Student: The target is an exo-alpha-sialidase from Bacteroidales, possibly a single domain of it: MPTMVSSGRELICISQKDAHHLDYSTNDGRTWTPRYANSSYGTFLDLLYYGQELLAITSKGLYYSTNDGRTWTPRFTGTTYGDFLTLVNGGKELLAQTSKGLYYSTNEGRTWIKRP

The starting binder is an antibody Fv, numbered sequentially along each chain: VH: QVQLVQSGAEVKKPGSSVKVSCKASGGNFRKYAIGWVRQAPGQGLEWMGVIITVFQSADYPQRFQGRVTITADESTATAYMELRSLRSDDTAVYYCARENLSSNRGSNKFYWGQGTLVTVSS VL: DIQMTQSPSSLSASVGDRVTITCRASDMIGNYLNWYQHKPGEAPKLLIYSARRLQTGVPSRFSGSGSGTDFTLTINNLQPEDFATYYCQQFYHLLTSFGGGTKVEIK

Computed backbone of the complex, before any changes:
């Protein structure tokens, strides 16, 4: 299953042809159009809508977009928490699996606390 | 569109266990929370627990701790609920329900399985 | 552990009435609240999601209001098919919970 998220109006996925790219669909995944076709942020590993932002794990760290993946800003690119692997929207908490374990954030991924 | 298809009705004796399956076709199973709800005759809806499929991490209300195990198999896109030490008051319709955790949860909808009747009688 | 207190537990009403059902959360849940209609032999039917948003295909005589901890479901111009049990559900915490239900019966 490809990584895919919904903005409510569009589906956005990591391109199956090239993980540096994002595609979008306005017809429930029947056809796909390029959304992001650059390699500036490395390969996309995961996508998640959280609050007013689209979050991405990339090979270069955790990034966010306020325009549905058209442009991206760093959120956290250090190594303190290990490599981010998966994001899950836990509601009041943002949840992440990293190479160092399960973490949560109460501030949109700016800082993280390890779950026991 | 996502569909949840549950296993069929079961008749069980007190003291035994039951394992109900819930296959989630369509969408991204890895990002699902799959919950289980039951309704006994004449009773309200009762939440039994939830699993975040990718983490294999399940949580249960205190009243079900120790009796319920919820698991998920990503390769078959199927979640399971096992209820042990069955009593006659466990007779109920059991539902699975899923929430997509890759979206903002404030606008999320739950999708429900068709229900599985479990009858516990001697 | 978010407890949902729903009232009344039952009410009697006539066709054409306006009925009001309330739900109170033991903690702040924002707009993370759904309303369901439930009839025997069927899965719960979503009426209102995100506290106030009407589900597609649900008649506009149903409405939801509130945020935070106090929520209301209103049924205007009650119809014969509206005699059912209604539940609120918080989904702010992944371990969700339901209110006790409100049975709406014909007078």
């Amino acid at each position: 299953m490809p990584t895919m998220v919904s903005s409510g109006r569009e589906l956005i996925c990591i391109s199956q042809k090239d993980a540096h790219h994002l595609d979008y669909s306005t017809n429930d995944g029947r056809t796909w159009t390029p959304r992001y076709a650059n390699s500036s942020y490395g390969t996309f590993l995961d996508l998640l809508y959280y609050g007013q932002e689209l979050l991405a794990i990339t090979s270069k760290g955790l990034y966010y977009s306020t325009n549905d993946g058209r442009t991206w800003t760093p959120r956290f690119t250090g190594t303190t928490y290990g490599d981010f692997l998966t994001l899950v929207n836990g509601g009041k908490e943002l949840l992440a699996q990293t190479s160092k374990g399960l973490y949560y954030s109460t501030n949109e991924g700016r800082t993280w606390i390890k779950r026991p | 569109q996502v569909q949840l298809v549950q296993s069929g009705a079961e008749v069980k004796k007190p003291g035994s266990s039951v394992k109900v399956s819930c296959k989630a076709s369509g969408g991204n199973f890895r990002k699902y929370a799959i919950g289980w709800v039951r309704q006994a005759p004449g009773q309200g809806l009762e939440w039994m627990g939830v699993i975040i499929t990718v983490f294999q991490s399940a949580d249960y209300p205190q009243r079900f701790q120790g009796r319920v195990t919820i698991t998920a198999d990503e390769s078959t896109a199927t979640a399971y609920m096992e209820l042990r030490s069955l009593r006659s008051d466990d007779t109920a319709v059991y539902y699975c329900a899923r929430e997509n955790l890759s979206s903002n949860r404030g606008s999320n909808k739950f999708y429900w399985g068709q229900g599985t009747l479990v009858t516990v009688s001697s | 552990d978010i407890q949902m207190t729903q009232s009344p537990s039952s009410l009697s009403a006539s066709v054409g009435d306006r009925v009001t059902i309330t739900c109170r959360a033991s903690d702040m849940i924002g707009n993370y609240l759904n309303w369901y209609q439930h009839k025997p032999g069927e899965a719960p039917k979503l009426l209102i999601y995100s506290a106030r948003r009407l589900q597609t295909g649900v008649p506009s005589r149903f409405s939801g209001s509130g945020s935070g901890t106090d929520f209301t479901l209103t049924i205007n111009n009650l119809q014969p098919e509206d005699f059912a049990t209604y539940y609120c559900q918080q989904f702010y915490h992944l371990l969700t919970s339901f209110g006790g239900g409100t049975k709406v019966e014909i007078k």

Where do they meet?

Tutor: Mostly on the target's strands. Heavy-chain Phe55, in CDR-H2, covers a largely hydrophobic patch formed by target Thr86, Val88, Leu95, Ala96, Gln97 and Leu102. Heavy-chain Lys31, in CDR-H1, makes a salt bridge with target Asp46, and CDR-H3 pairs with the backbone of target Tyr49 and Asn89. All structures and binding effects here are computed, not measured, and may be mistaken.

Student: Tell me whether the mutant with arginine in place of heavy-chain Glu99 gains or loses affinity.

Tutor: It gains predicted affinity and becomes the current lead. The CDR-H3 glutamate has no stable contact, and arginine only grazes target Gly91. Elsewhere, heavy-chain Lys31 settles against target Val88, and light-chain Tyr32 against target Gly91, so the benefit may be indirect.

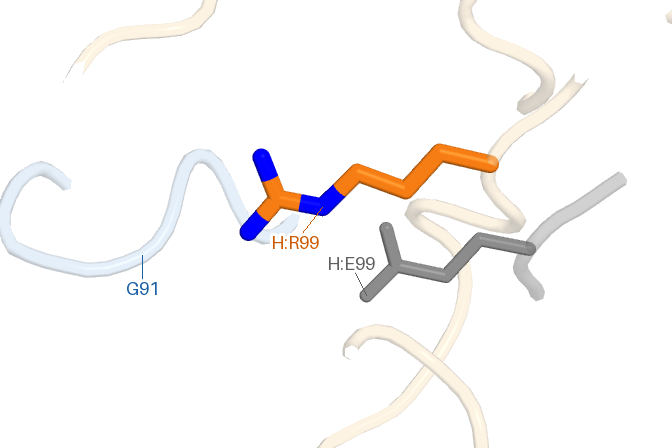
Arginine (orange) in place of heavy-chain Glu99 (gray), with target Gly91 (blue). Dashes in these pictures mark polar contacts in a single prediction; the text follows the consensus of the predictions, so the two can differ.

Student: Do asparagine in place of heavy-chain Ser103 and arginine in place of heavy-chain Asn104 leave affinity intact?

Tutor: No, predicted affinity increases, and both enter the current lead. Serine only skims the target, whereas asparagine hydrogen-bonds to the backbone of target Ser6. Position 104 gives up target Tyr50, Gly51 and Asn89, but arginine still lies against target Tyr49, bonds to the backbone of target Ser6 and Ser7, and forms a salt bridge with target Asp68. Its length and charge seem well suited there, though neither substitution is tested alone.

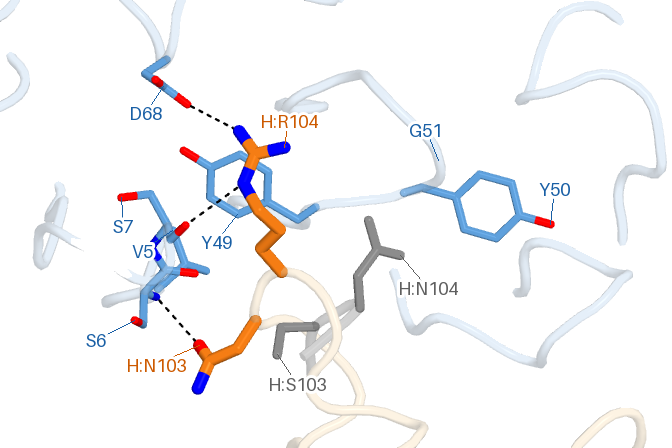
Asparagine and arginine in place of heavy-chain Ser103 and Asn104, with target Ser6, Ser7, Tyr49 and Asp68.

Student: Do glycine in place of heavy-chain Gln56 and leucine in place of heavy-chain Ser57 make a weaker binder?

Tutor: No, modelled binding is about the same, so the current lead stays. Neither original CDR-H2 residue holds the target, and leucine merely brushes target Leu102 and Arg115.

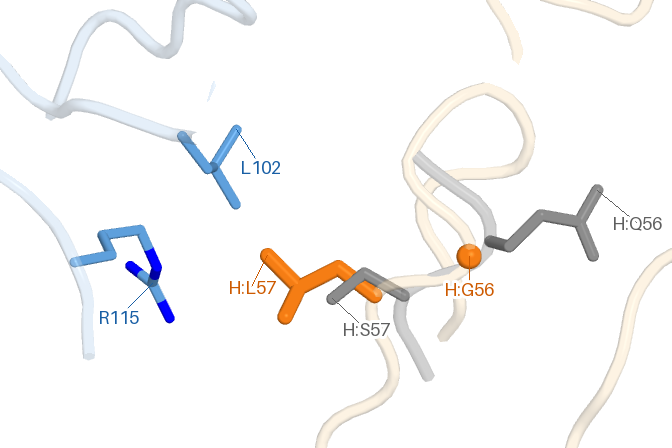
Glycine and leucine in place of heavy-chain Gln56 and Ser57, with target Leu102 and Arg115.

Student: Does tyrosine in place of light-chain Leu94 gain or lose affinity?

Tutor: Neither; predicted affinity is essentially unchanged, and leucine stays. Both residues rest on target Gly90 from CDR-L3. The larger ring also reaches target Leu95, without evident benefit.

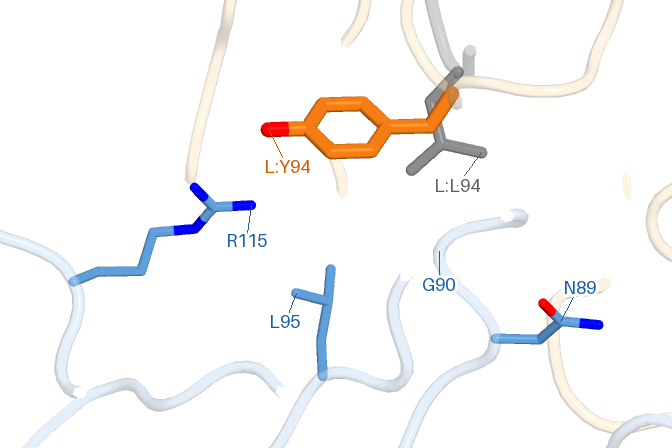
Tyrosine in place of light-chain Leu94, with target Gly90 and Leu95.

Student: Take aspartate in place of heavy-chain Asn28, glutamate in place of both heavy-chain Phe55 and Arg104, and phenylalanine in place of light-chain Tyr32. Is affinity intact?

Tutor: No, predicted affinity drops sharply, and the mutant cannot be placed reliably on the target. Plausibly, one glutamate puts a charge on the hydrophobic patch and the other repels target Asp68. The other two positions have little or no contact beforehand, but the blame cannot be apportioned.

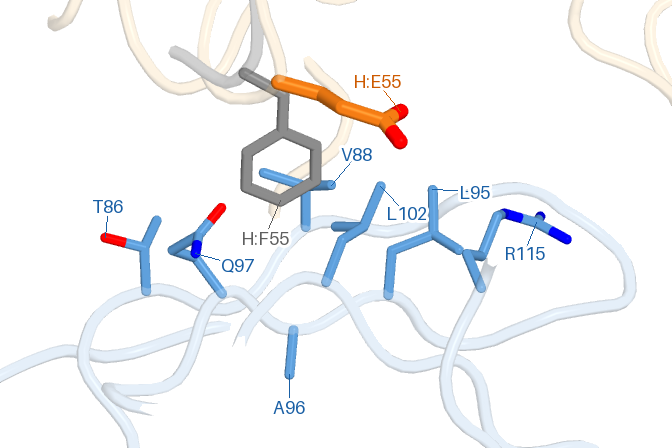
Glutamate in place of heavy-chain Phe55, overlaid on the current lead's pose, with target Val88, Leu95 and Leu102.

Student: Do lysine in place of heavy-chain Leu101 and isoleucine in place of heavy-chain Asn103 weaken binding?

Tutor: Yes, it is predicted to be far weaker. Leucine sits against target Val88 and pairs backbones with target Asn89, while lysine keeps no lasting contact. Isoleucine still touches target Ser6, but its side chain cannot make asparagine's hydrogen bond. Either loss could matter.

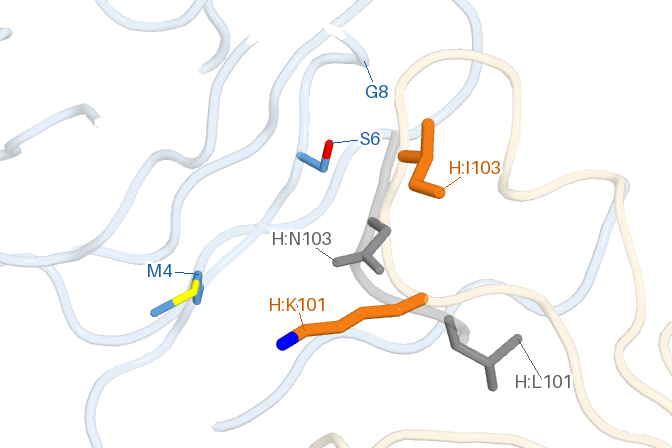
Lysine and isoleucine in place of heavy-chain Leu101 and Asn103, with target Met4, Ser6 and Gly8 and the current lead overlaid on the mutant's pose.

Student: Consider phenylalanine in place of heavy-chain Val54, leucine in place of heavy-chain Phe55, proline in place of heavy-chain Asn103 and valine in place of light-chain Tyr92. Is affinity gained or lost?

Tutor: Much predicted affinity is lost, and no trustworthy arrangement emerges. In the current lead, these positions touch target Thr86, the hydrophobic patch, target Ser6 and target Lys92, respectively. Leucine may cover the patch poorly and proline may distort CDR-H3, but those are guesses.

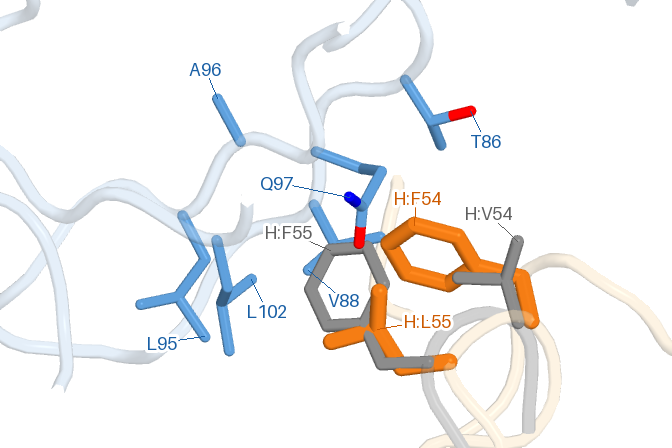
Phenylalanine and leucine in place of heavy-chain Val54 and Phe55, overlaid on the current lead's pose, with target Thr86, Val88 and Leu95.

Student: Does affinity hold with lysine in place of heavy-chain Leu101 and asparagine in place of heavy-chain Ser107?

Tutor: No, computed affinity falls steeply. Lysine finds a salt bridge with target Asp46 but abandons target Val88 and Asn89, and its neighbours lose hydrogen bonds to target Tyr49 and Ser6. Position 107 makes only glancing contact either way. The new charge pair apparently cannot make up for an unseated loop.

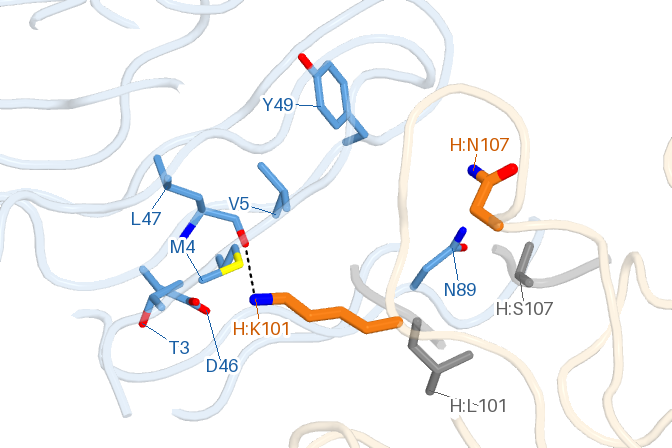
Lysine and asparagine in place of heavy-chain Leu101 and Ser107, with target Asp46, Tyr49 and Asn89.

Student: Does arginine in place of heavy-chain Ser102 make a weaker binder?

Tutor: Yes, weaker in the prediction. Serine touches target Leu48 and pairs backbones with target Tyr49. Arginine keeps the former contact and loses the latter as the binder shifts. It also takes over target Asp46 and the Leu87 backbone from heavy-chain Lys31, suggesting that two positive side chains compete for one site.

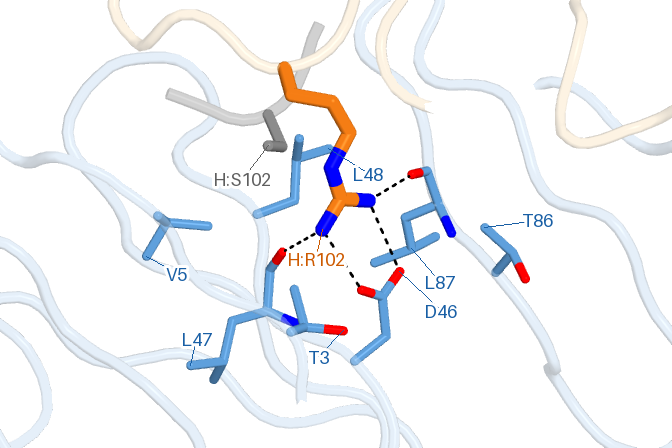
Arginine in place of heavy-chain Ser102, with target Asp46, Leu47, Leu48 and Leu87.

Student: Suppose we have valine in place of both heavy-chain Ile52 and Arg104, tyrosine in place of heavy-chain Leu101, and glutamate in place of light-chain Leu94. Does affinity rise or fall?

Tutor: It is predicted to fall greatly, leaving the binding geometry uncertain. Valine cannot reproduce arginine's salt bridge to target Asp68, and tyrosine may crowd leucine's spot on target Val88, though no single cause is isolated.

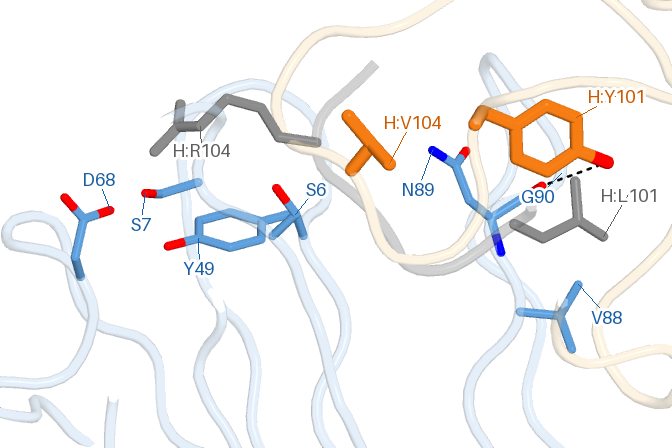
Tyrosine and valine in place of heavy-chain Leu101 and Arg104, with target Asp68, Val88 and Asn89.

Student: Do serine in place of heavy-chain Lys31 and aspartate in place of heavy-chain Asn103 leave affinity intact?

Tutor: No, modelled affinity is far lower. The binder sits differently, and neither new residue holds the target. Serine lacks the charge and reach that link lysine to target Asp46 and the backbone of target Leu47 and Leu87. Aspartate lacks asparagine's donor group, which probably supplies the bond to target Ser6.

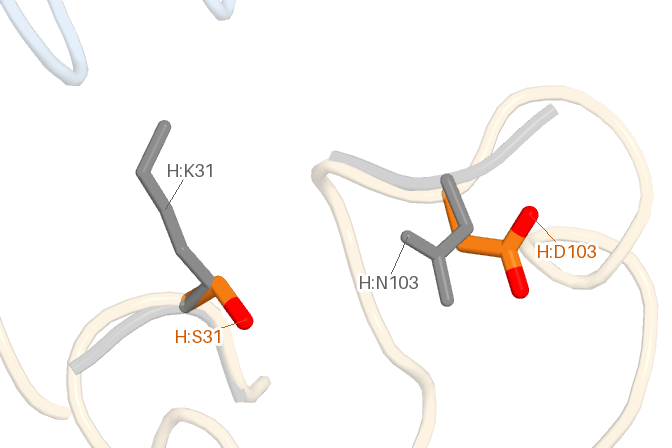
Serine and aspartate in place of heavy-chain Lys31 and Asn103, with the current lead overlaid on the mutant's pose.

Student: Is binding weaker with asparagine in place of heavy-chain Leu101?

Tutor: Yes, predicted binding is much weaker. Asparagine is similar in size but polar, and leucine's packing on target Val88 and backbone bond to target Asn89 dwindle to faint contacts. As a lone substitution, it suggests that hydrophobic character here anchors the loop.

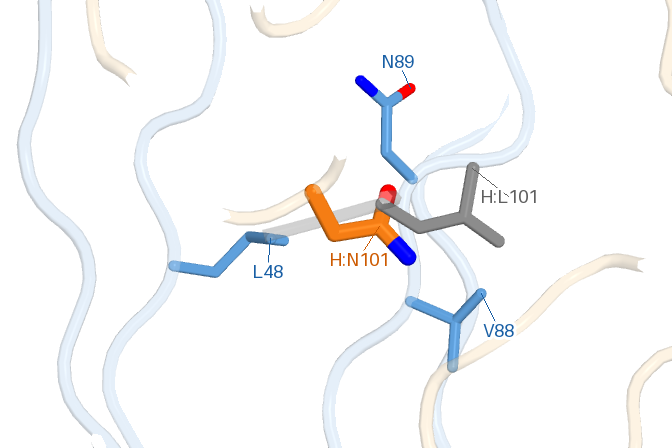
Asparagine in place of heavy-chain Leu101, with target Leu48, Val88 and Asn89.

Student: Tell me whether phenylalanine in place of light-chain Leu94 gains or loses affinity.

Tutor: Neither; expected affinity is about level, and the current lead stands. Like tyrosine, it keeps target Gly90 and adds target Leu95, so a ring seems tolerated but unrewarded.

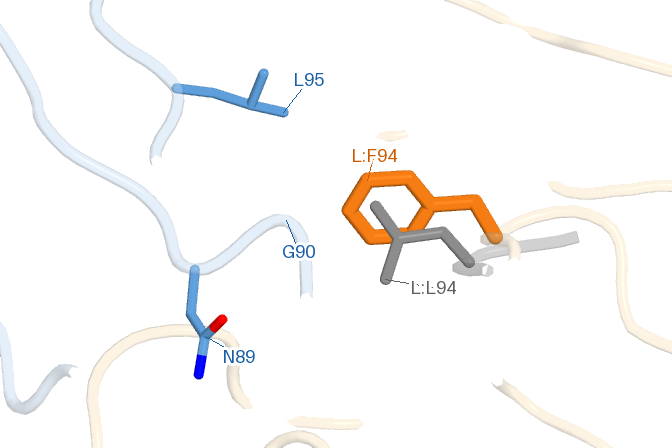
Phenylalanine in place of light-chain Leu94, with target Gly90 and Leu95.

Student: Is affinity preserved with threonine in place of heavy-chain Ile52 and phenylalanine in place of heavy-chain Ser102?

Tutor: No, predicted affinity drops a long way. Position 52 stays marginal, but position 102 leaves target Leu48 and Tyr49. In a different binding arrangement, the new ring occupies the patch that heavy-chain Phe55 covers in the current lead, perhaps because it cannot fit serine's space.

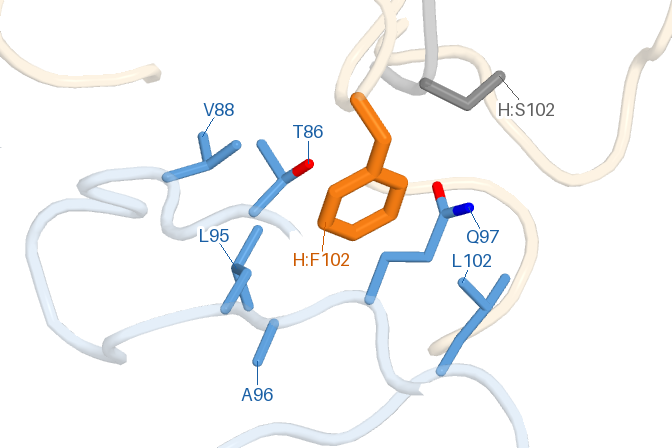
Phenylalanine in place of heavy-chain Ser102, with target Val88, Leu95 and Leu102 and the current lead overlaid on the mutant's pose.

Student: Take serine in place of heavy-chain Tyr32, leucine in place of heavy-chain Ser57, asparagine in place of heavy-chain Ser107 and threonine in place of light-chain Tyr92. Is this a weaker binder?

Tutor: No, it is predicted to be a stronger one, and all four join the current lead. Threonine keeps tyrosine's packing against target Lys92 and adds a bond between their backbones, perhaps because a smaller residue lets the loop approach. Asparagine rests on target Asn89, which serine only grazes. Heavy-chain position 32 still has no stable contact, and the leucine just skims target Leu102 and Arg115. No one substitution can claim the gain.

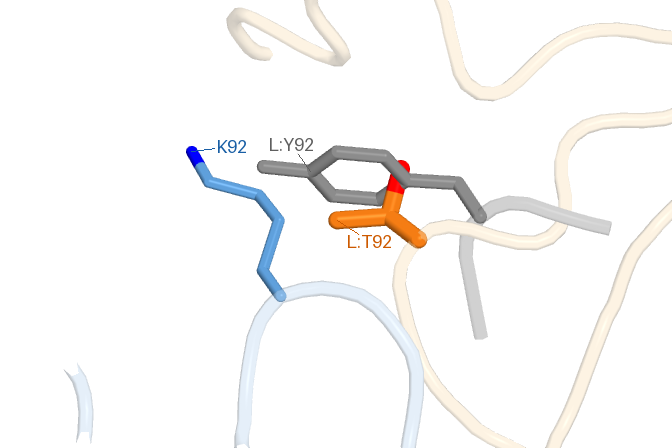
Threonine in place of light-chain Tyr92, with target Lys92.

Student: Which design is best overall?

Tutor: That one, with a confidently modelled interface and far better predicted binding than the start. It carries heavy-chain Ser32, Leu57, Arg99, Asn103, Arg104 and Asn107, plus light-chain Thr92: VH: QVQLVQSGAEVKKPGSSVKVSCKASGGNFRKSAIGWVRQAPGQGLEWMGVIITVFQLADYPQRFQGRVTITADESTATAYMELRSLRSDDTAVYYCARRNLSNRRGNNKFYWGQGTLVTVSS VL: DIQMTQSPSSLSASVGDRVTITCRASDMIGNYLNWYQHKPGEAPKLLIYSARRLQTGVPSRFSGSGSGTDFTLTINNLQPEDFATYYCQQFTHLLTSFGGGTKVEIK

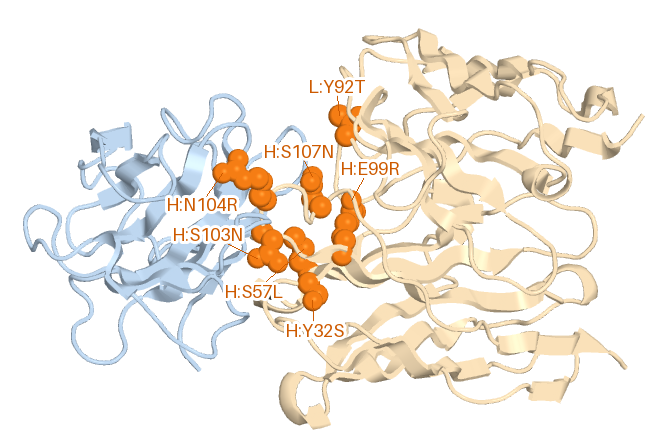
The final complex, with the target pale blue, the binder pale orange and side chains that differ from the start as orange spheres.

Student: So what does this target want from a binder?

Tutor: The predictions favor hydrophobic anchors flanked by hydrogen bonds to the target's backbone. The clearest cases are heavy-chain Leu101 on target Val88 and small heavy-chain Ser102 beside target Tyr49. Combined substitutions also point to an aromatic ring at heavy-chain 55, long positive side chains at heavy-chain 31 and 104 for target Asp46 and Asp68, and a hydrogen-bond donor at heavy-chain 103. Arginine is preferred over glutamate at heavy-chain 99, and threonine fits light-chain 92. The predictions give no reward for a ring at light-chain 94, and they disfavor polar residues at heavy-chain 101, bulk at heavy-chain 102, and salt bridges gained at the expense of backbone pairing.